# Worked Example: Single and Combined Swaps in a Minibinder Against a Bacterial Iron-Transport Protein

The target is a bacterial protein implicated in iron transport; the sequence shown may be one domain of it.

Target sequence: MDDFDKDANKILEQLSHFFENFWADTDVDLFEDCLIVILPDGLQYLINKHGPTHQIWISSPFTGGHHFKQKQDTWIHTRTNEQLEHFLQHEKNNHAS

Starting binder sequence: SEEEELYERVLEEVLEVLDREGSPFYLEVGFNVAQRYGVSAKTAYELLKSSPKFNEKKDELIEAYLNQ

Predicted complex (target, then binder):
């Protein structure tokens, strides 16, 4: 298992706990290479490892596709430089009931 | 069986959508189709991961994306 796979698995697990603990009434499924989250209204997030680019890809039902590259111990949005955790907190603040 | 026919229909539609759209978001397509057929995310993931046709299409889409 290379360093990307190890670090990406860790962030997917951390994100599964974020949805389970902080976004009410979500249905969270963590698989080997992706995390799917079904929101109360049936919309869904897909978060997957993208091995060829060493990125985490997030498909938001509200804001579309987002790509995060690893920078040391953090995951940074490739276009906006926002940290992945802050991105998700903003998504929750803007779209969670 | 009805269940086997359902899963084959889901897989067929996933492949048709991927062929039509050429989307690099092959898992998103797969889960969206499965949801429309009432197939759970877990079942959909296992169905897609175990399908030779899906995996061949996935590899094709990844290669196309990398060659852009």
């Amino acid at each position: 298992m290379d360093d990307f796979d190890k670090d990406a698995n860790k962030i997917l697990e951390q994100l599964s706990h974020f949805f389970e603990n902080f976004w009410a009434d979500t249905d969270v499924d963590l698989f080997e290479d992706c995390l799917i989250v079904i929101l109360p209204d049936g919309l869904q997030y897909l978060i997957n490892k993208h091995g060829p680019t060493h990125q985490i890809w997030i498909s938001s039902p509200f804001t579309g596709g987002h790509h995060f590259k690893q920078k040391q111990d953090t995951w940074i949005h490739t276009r906006t430089n926002e940290q992945l955790e802050h991105f998700l907190q903003h998504e929750k603040n803007n779209h969670a009931s | 069986s009805e269940e086997e026919e359902l899963y084959e229909r889901v897989l067929e539609e996933v492949l048709e959508v991927l062929d039509r759209e050429g989307s690099p978001f092959y898992l998103e397509v797969g889960f969206n189709v499965a949801q429309r057929y009432g197939v759970s995310a877990k079942t959909a993931y296992e169905l897609l991961k175990s399908s030779p046709k899906f995996n061949e299409k996935k590899d094709e889409l990844i290669e196309a994306y990398l060659n852009q």

Every structure and every effect described here is computed, not measured: likely, but unverified.

## E28P + Y45K + K49R

The first mutant changes three binder residues of the starting design, which serves as the first working design: Glu28 in helix 2 becomes proline, while Tyr45 and Lys49 in helix 3 become lysine and arginine. Together, the swaps are predicted to impair binding. In the working design, Glu28 hydrogen-bonds to target Ser59, Tyr45 packs against target Phe31, Asp33 and Cys34 and hydrogen-bonds to Asp33, and Lys49 forms a salt bridge with target Glu32. The model gives no reliable placement for the new side chains. Proline cannot replace glutamate's hydrogen bond and lysine lacks tyrosine's ring, which may contribute, but the three effects cannot be separated. The working design is unchanged.

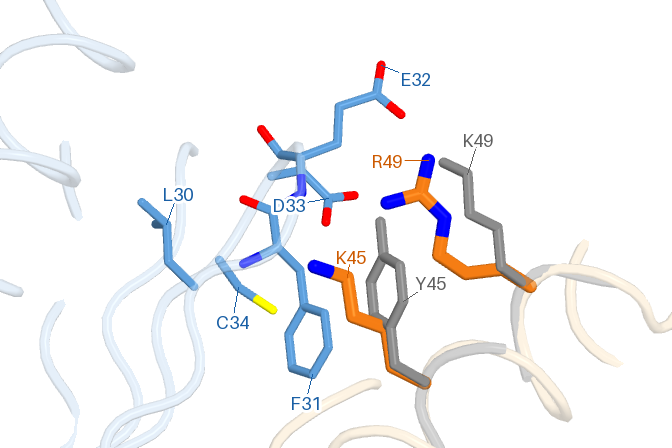
Y45K and K49R in the binder, with the mutant laid onto the earlier pose: old side chains gray, new ones orange, and target residues Phe31, Glu32, Asp33 and Cys34 among those in blue. These views use one predicted model apiece and draw its polar contacts as dashes; the discussion ignores those that don't recur across predictions.

## Y65F

This mutant replaces Tyr65, in binder helix 4, with phenylalanine. The swap is predicted to be neutral. Tyr65 packs against target Trp57 in the working design, and although the position of Phe65 is not reliably modelled, phenylalanine keeps the aromatic ring and loses only the hydroxyl. That similarity probably explains the small effect. Tyr65 stays in the working design.

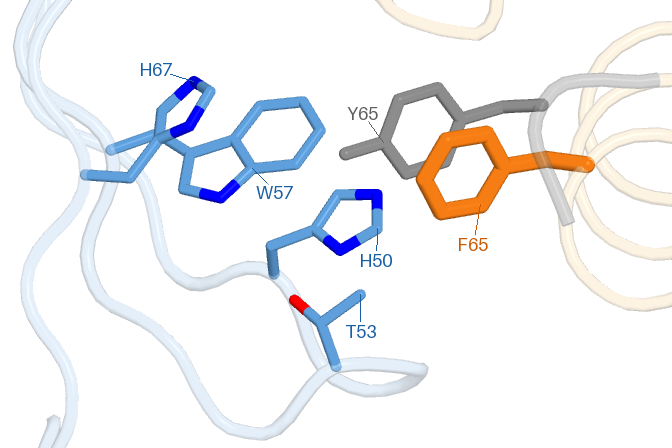
Y65F in the binder, near target residues His50, Thr53, Trp57 and His67.

## L66K

Here Leu66, near the end of binder helix 4, becomes lysine. Predicted affinity is essentially unchanged. Leu66 makes only slight contact with target Pro52, and Lys66 makes no lasting contact at all, so little is lost at the site itself. The binder does shift as a whole: Phe25 gains packing on target His50 and Thr53, and Glu28 on Trp57, while Glu28 loses its hydrogen bond to Ser59, Phe31 its packing on Ile36, and Gln35 its hydrogen bond to the backbone of Gly42. These gains and losses may roughly cancel. Leu66 is kept.

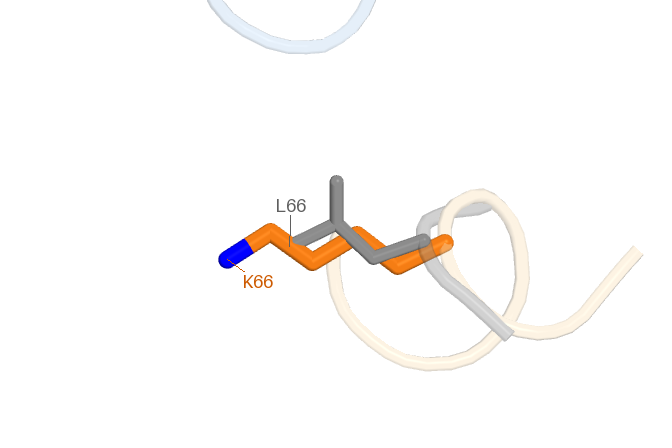
L66K in the binder, with the old binder laid onto the new pose and no target residue close enough to be drawn.

## K42W

Lys42, in binder helix 3, is swapped for tryptophan. The mutant is predicted to improve binding, and Trp42 joins the working design. Both side chains pack against target Phe31, but tryptophan offers a large aromatic surface where lysine offers a flexible, charged chain, which probably suits an aromatic neighbor better. Elsewhere, binder Tyr65 gains a hydrogen bond to target His67, and Ala41 loses its packing on Ile36.

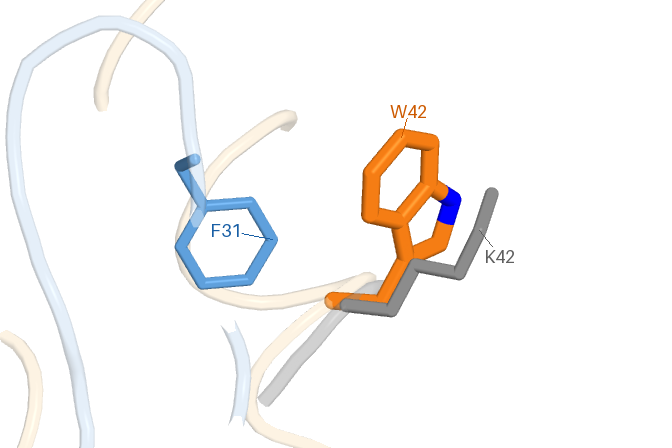
K42W in the binder, beside target residue Phe31.

## Q35L

In this mutant Gln35, in binder helix 2, becomes leucine. The swap, made alone, is predicted to be deleterious. Gln35 hydrogen-bonds to the backbone of target Gly42, and leucine's side chain cannot form such a bond. Its loss is a plausible reason, though the model does not place Leu35 dependably. Gln35 remains.

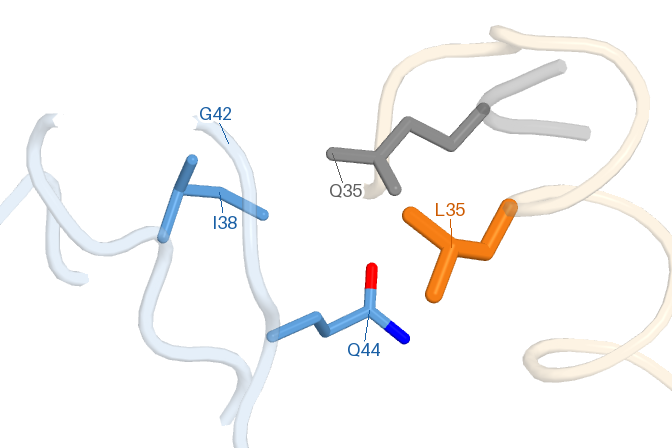
Q35L in the binder, near target residues Ile38, Gly42 and Gln44.

## P24V

Pro24 lies in the loop before binder helix 2, and here it becomes valine. Predicted affinity is lower. Proline packs against target Trp57; no trustworthy position emerges for Val24. Both residues are nonpolar, so polarity does not account for the result. Proline's rigid ring may matter, either against the tryptophan or in holding the loop. The working design keeps Pro24.

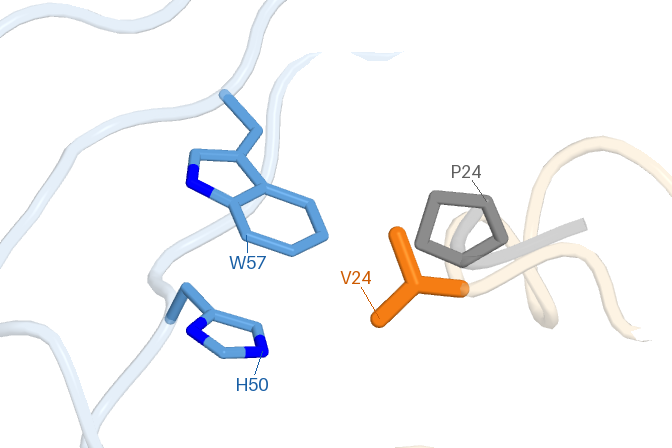
P24V in the binder, near target residues His50 and Trp57.

## F31L + N32K + W42K

Three binder residues change at once: Phe31 to leucine and Asn32 to lysine in helix 2, and Trp42 back to the original lysine in helix 3. The combination is predicted to impair binding. Phe31 packs against target Cys34, Ile36 and Leu46, Asn32 hydrogen-bonds to target Gln44, and Trp42 packs against target Phe31. The replacements have no well-defined modelled positions. Two aromatic rings disappear together, a likely contributor, but the mutant cannot say how much each swap costs. None is carried forward.

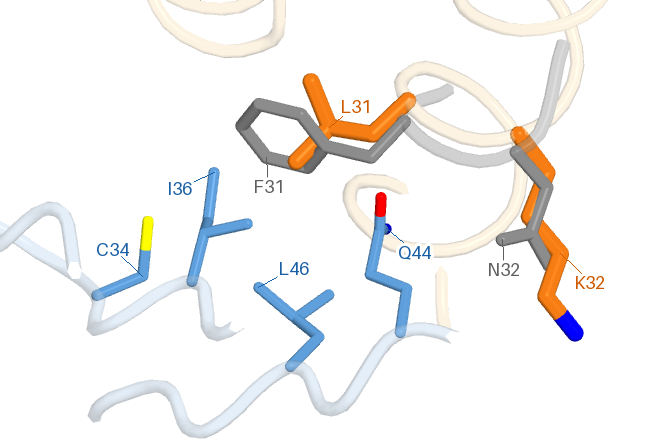
F31L and N32K in the binder, near target residues Cys34, Ile36, Gln44 and Leu46.

## K49Y

Lys49, in binder helix 3, becomes tyrosine. This single swap is predicted to be deleterious. The lysine forms a salt bridge with target Glu32, and tyrosine, normally uncharged, cannot replace it. That loss of charge pairing is the likeliest reason, even though the pose of Tyr49 is uncertain. Lys49 stays.

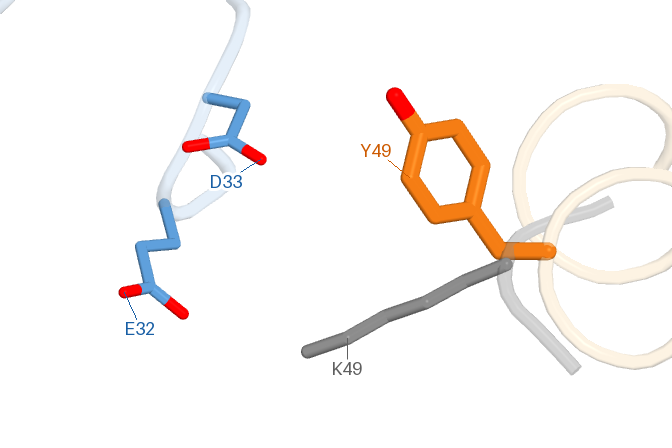
K49Y in the binder, near target residues Glu32 and Asp33.

## Q35L + I62D + Y65F

This mutant combines Gln35 to leucine in binder helix 2 with Ile62 to aspartate and Tyr65 to phenylalanine in helix 4. Binding is predicted to improve by a large margin, and all three swaps enter the working design. Leu35 gives up the hydrogen bond to the backbone of target Gly42 and only grazes Gly42 and Gln44. Asp62 keeps the packing of Ile62 on target Pro52 and adds a hydrogen bond to His50. Phe65 retains the packing on target Thr53, Trp57 and His67 but loses tyrosine's hydrogen bond to His67. The new polar contact at Asp62 may help, but I62D is not tested alone, so the gain belongs to the combination.

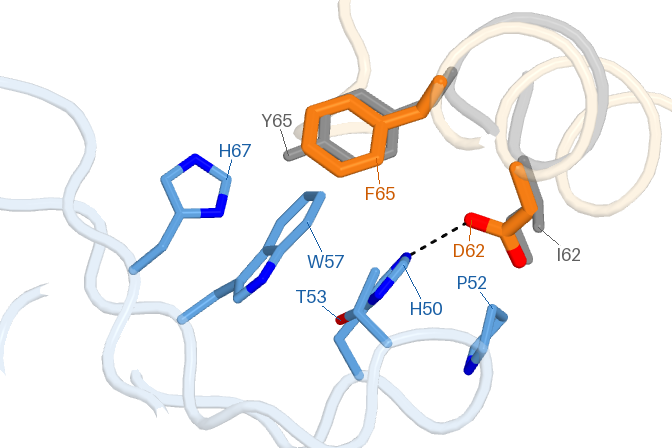
Y65F and I62D in the binder, near target residues His50, Pro52, Thr53, Trp57 and His67.

## E63A

Glu63, in binder helix 4, becomes alanine. The mutant is predicted to be neutral. Neither side chain makes a lasting contact with the target, so removing the charge here changes nothing at the interface. Glu63 is retained.

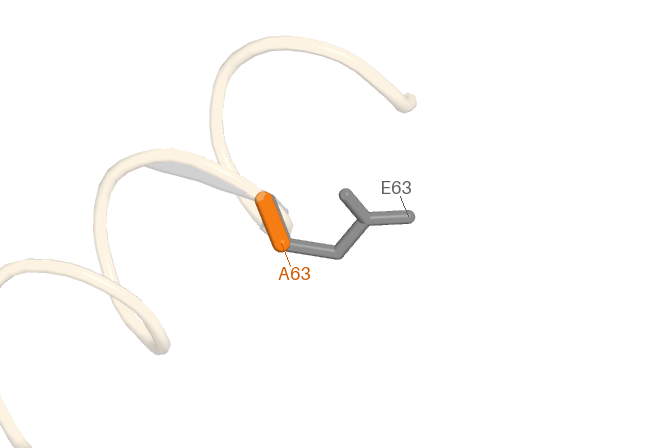
E63A in the binder, with no target residue close enough to be drawn.

## Y37K

Tyr37, at the end of binder helix 2, is swapped for lysine. Predicted affinity is higher, and Lys37 is carried forward. Neither residue has a stable contact with the target. Elsewhere, binder Phe31 gains packing on target Phe31, while Glu28 loses its hydrogen bond to Ser59 and Ala41 its packing on target Phe31. These mixed changes do not clearly explain the improvement.

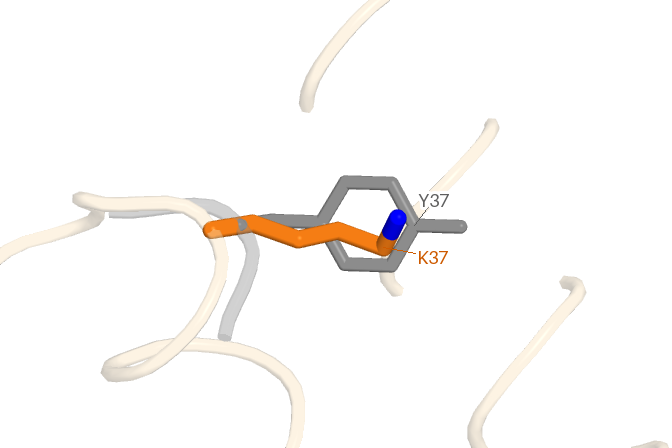
Y37K in the binder, with no target residue close enough to be drawn.

## A41V

Ala41, in binder helix 3, becomes valine. The predicted effect is neutral. Alanine only brushes target Asp29, Phe31 and Ile36, whereas the larger valine packs against all three and Ile38 as well. At the same time, binder Phe31 loses its packing on target Phe31 and Cys34. The local gain is probably offset by that loss. Ala41 stays.

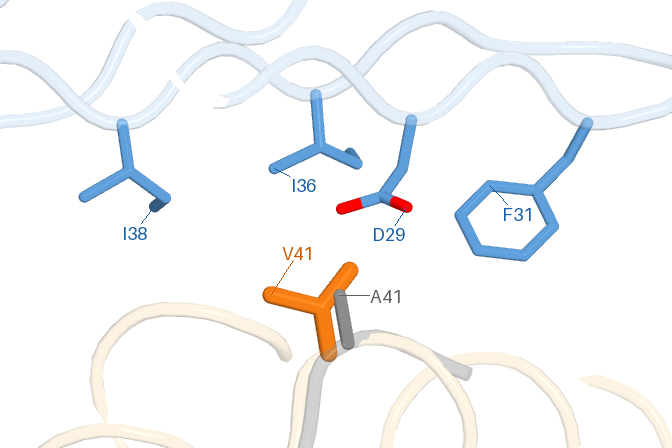
A41V in the binder, near target residues Asp29, Phe31, Ile36 and Ile38.

## Y26F

At the start of binder helix 2, Tyr26 is replaced by phenylalanine. The swap is predicted to impair binding. Tyr26 has a slight contact with target His50, and Phe26 has none that lasts. Only a hydroxyl is removed, so its polarity may matter here, but so small a contact leaves much of the result unexplained. Tyr26 remains.

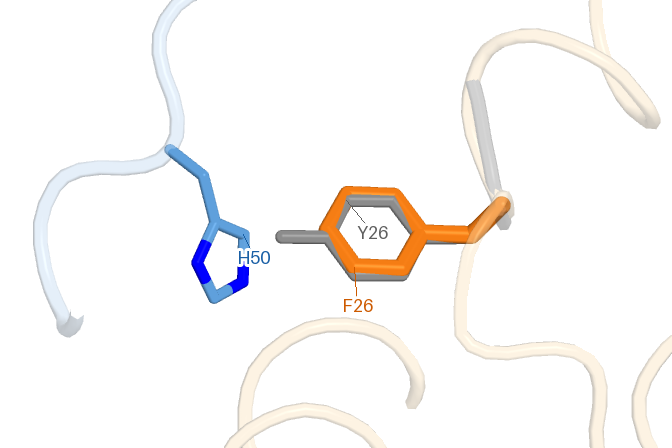
Y26F in the binder, near target residue His50.

## L66F

Leu66, in binder helix 4, now becomes phenylalanine. The mutant is predicted to be strongly deleterious. Leucine packs against target Pro52 in the current working design, and so does phenylalanine, so the listed contacts do not explain the large drop. The bulkier ring may fit less well. Leu66 is kept.

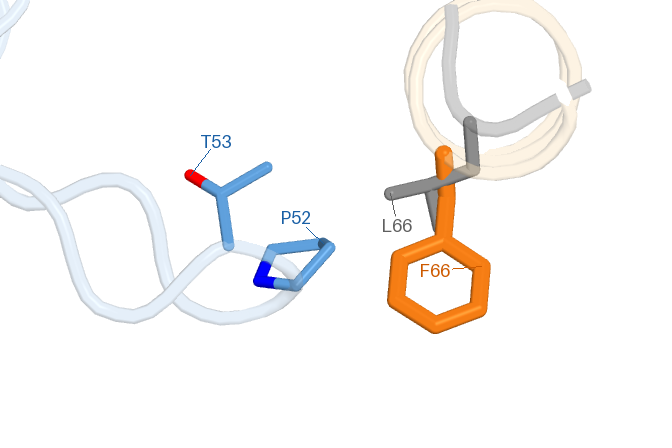
L66F in the binder, near target residues Pro52 and Thr53.

## L35I

Leu35, in binder helix 2, is swapped for isoleucine. Predicted affinity barely changes. Both side chains lightly touch target Ile36, Ile38 and Gln44, and they are nonpolar and equal in size, which fits the neutral result. Ala41 also gains packing on target Asp29, without evident benefit. The working design retains Leu35.

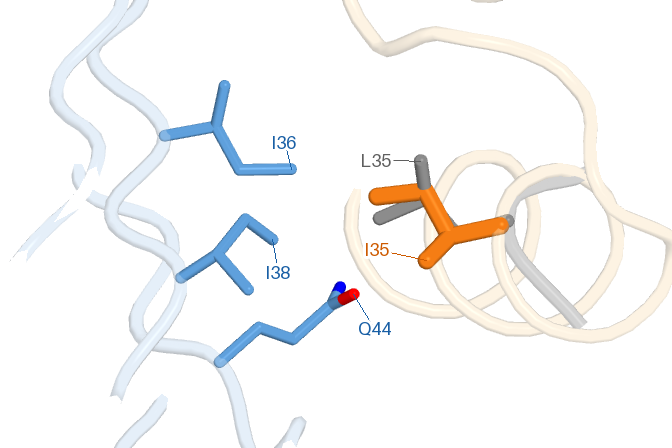
L35I in the binder, near target residues Ile36, Ile38 and Gln44.

## F31Q + W42Y + Y45M

This mutant changes Phe31 in binder helix 2 to glutamine, and Trp42 and Tyr45 in helix 3 to tyrosine and methionine. Together they are predicted to impair binding severely. Gln31 keeps packing on target Ile36 and Leu46 but loses Phe31 and Cys34. Tyr42 still packs against target Phe31 but lacks tryptophan's hydrogen bond to Asp29; Met45 loses all contact with Asp33, including a hydrogen bond. New packing by Leu27 on target Leu46 and by Ala41 on Ile36 does not compensate. Lost aromatic and polar contacts probably both contribute, in unknown shares. All three original residues stay.

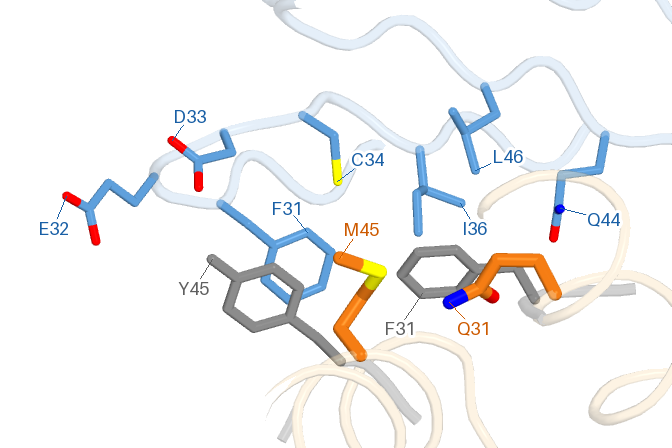
F31Q and Y45M in the binder, near target residues Phe31, Asp33, Cys34, Ile36 and Leu46, among others.

## L66N

Leu66, in binder helix 4, becomes asparagine. Predicted affinity is much lower. Leucine's packing on target Pro52 shrinks to a faint touch on Pro52 and Thr53. Asparagine is polar and probably a poor partner for the proline. Leu66 stays in place.

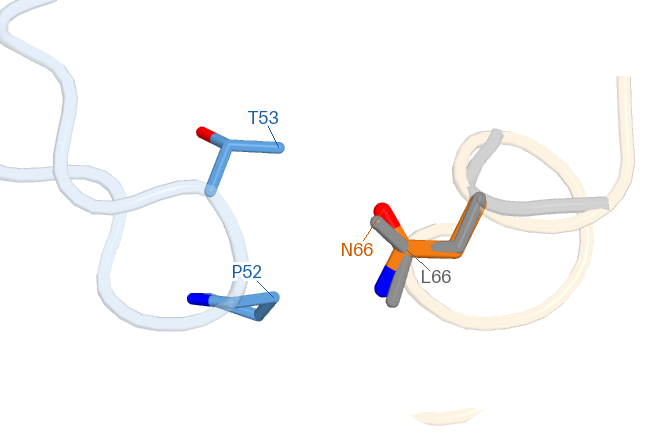
L66N in the binder, near target residues Pro52 and Thr53.

## F31I

Phe31, in binder helix 2, becomes isoleucine, with nothing else altered. The swap is predicted to be strongly deleterious. Isoleucine still packs against target Ile36 and Leu46 but loses target Phe31 and Cys34, and binder Tyr45 loses its packing on Asp33. Leu27 and Ala41 gain packing on target Leu46 and Ile36, evidently not enough. Since isoleucine is also nonpolar, the aromatic ring itself is probably what counts. Phe31 is retained.

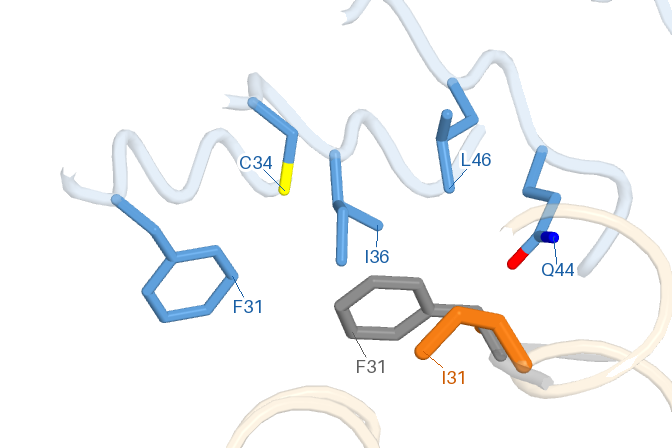
F31I in the binder, near target residues Phe31, Cys34, Ile36, Gln44 and Leu46.

## The Best Design and Its Lessons

The best design carries Q35L, Y37K, K42W, I62D and Y65F, and its predicted affinity is far higher than that of the starting binder.

Best binder sequence: SEEEELYERVLEEVLEVLDREGSPFYLEVGFNVALRKGVSAWTAYELLKSSPKFNEKKDELDEAFLNQ

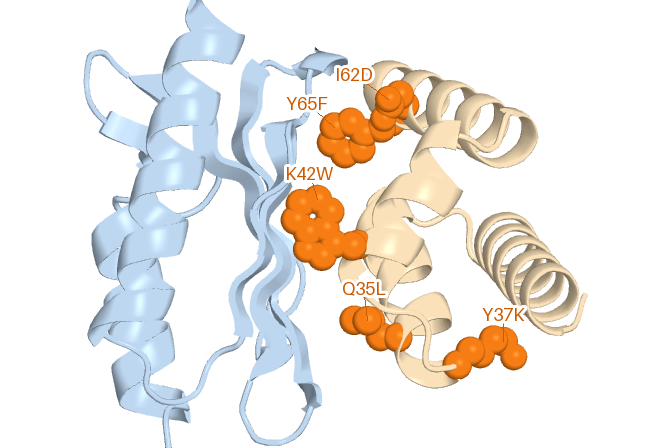
The whole final complex, with the target in pale blue, the binder in pale orange, and the side chains that differ from the start as orange spheres.

The predictions favor an aromatic cluster around target Phe31, Cys34, Ile36 and Leu46. Binder position 31 wants phenylalanine: isoleucine alone is costly, and leucine and glutamine appear only in losing combinations. Position 42 favors tryptophan over lysine; tyrosine there is tested only alongside other swaps. Tyr45, which both packs and hydrogen-bonds, looks worth keeping, though its replacements also came in combinations.

Around this cluster, polar partners should match. Position 49 favors a positive charge facing target Glu32, since tyrosine is predicted to weaken binding; arginine there remains unresolved. Asn32, bonded to target Gln44, is best left alone, on thinner evidence.

On the side facing target His50, Pro52 and Trp57, the predictions favor proline at 24, tyrosine at 26, an aromatic residue at 65 and leucine at 66. Lysine at 66 was neutral in the starting design, but phenylalanine and asparagine were strongly unfavorable later, when Leu66 packed more firmly. Aspartate at 62 is promising but never isolated. Position 35 depends on context: leucine hurts alone yet belongs to the combination with the large gain, and isoleucine then serves equally well.

What to avoid, then, is trading away the ring at 31 or the charge at 49, and assuming that a larger side chain helps: A41V adds contacts without predicted benefit. Finally, Y37K is a reminder that a swap away from the interface can be predicted to help for reasons the contacts do not reveal.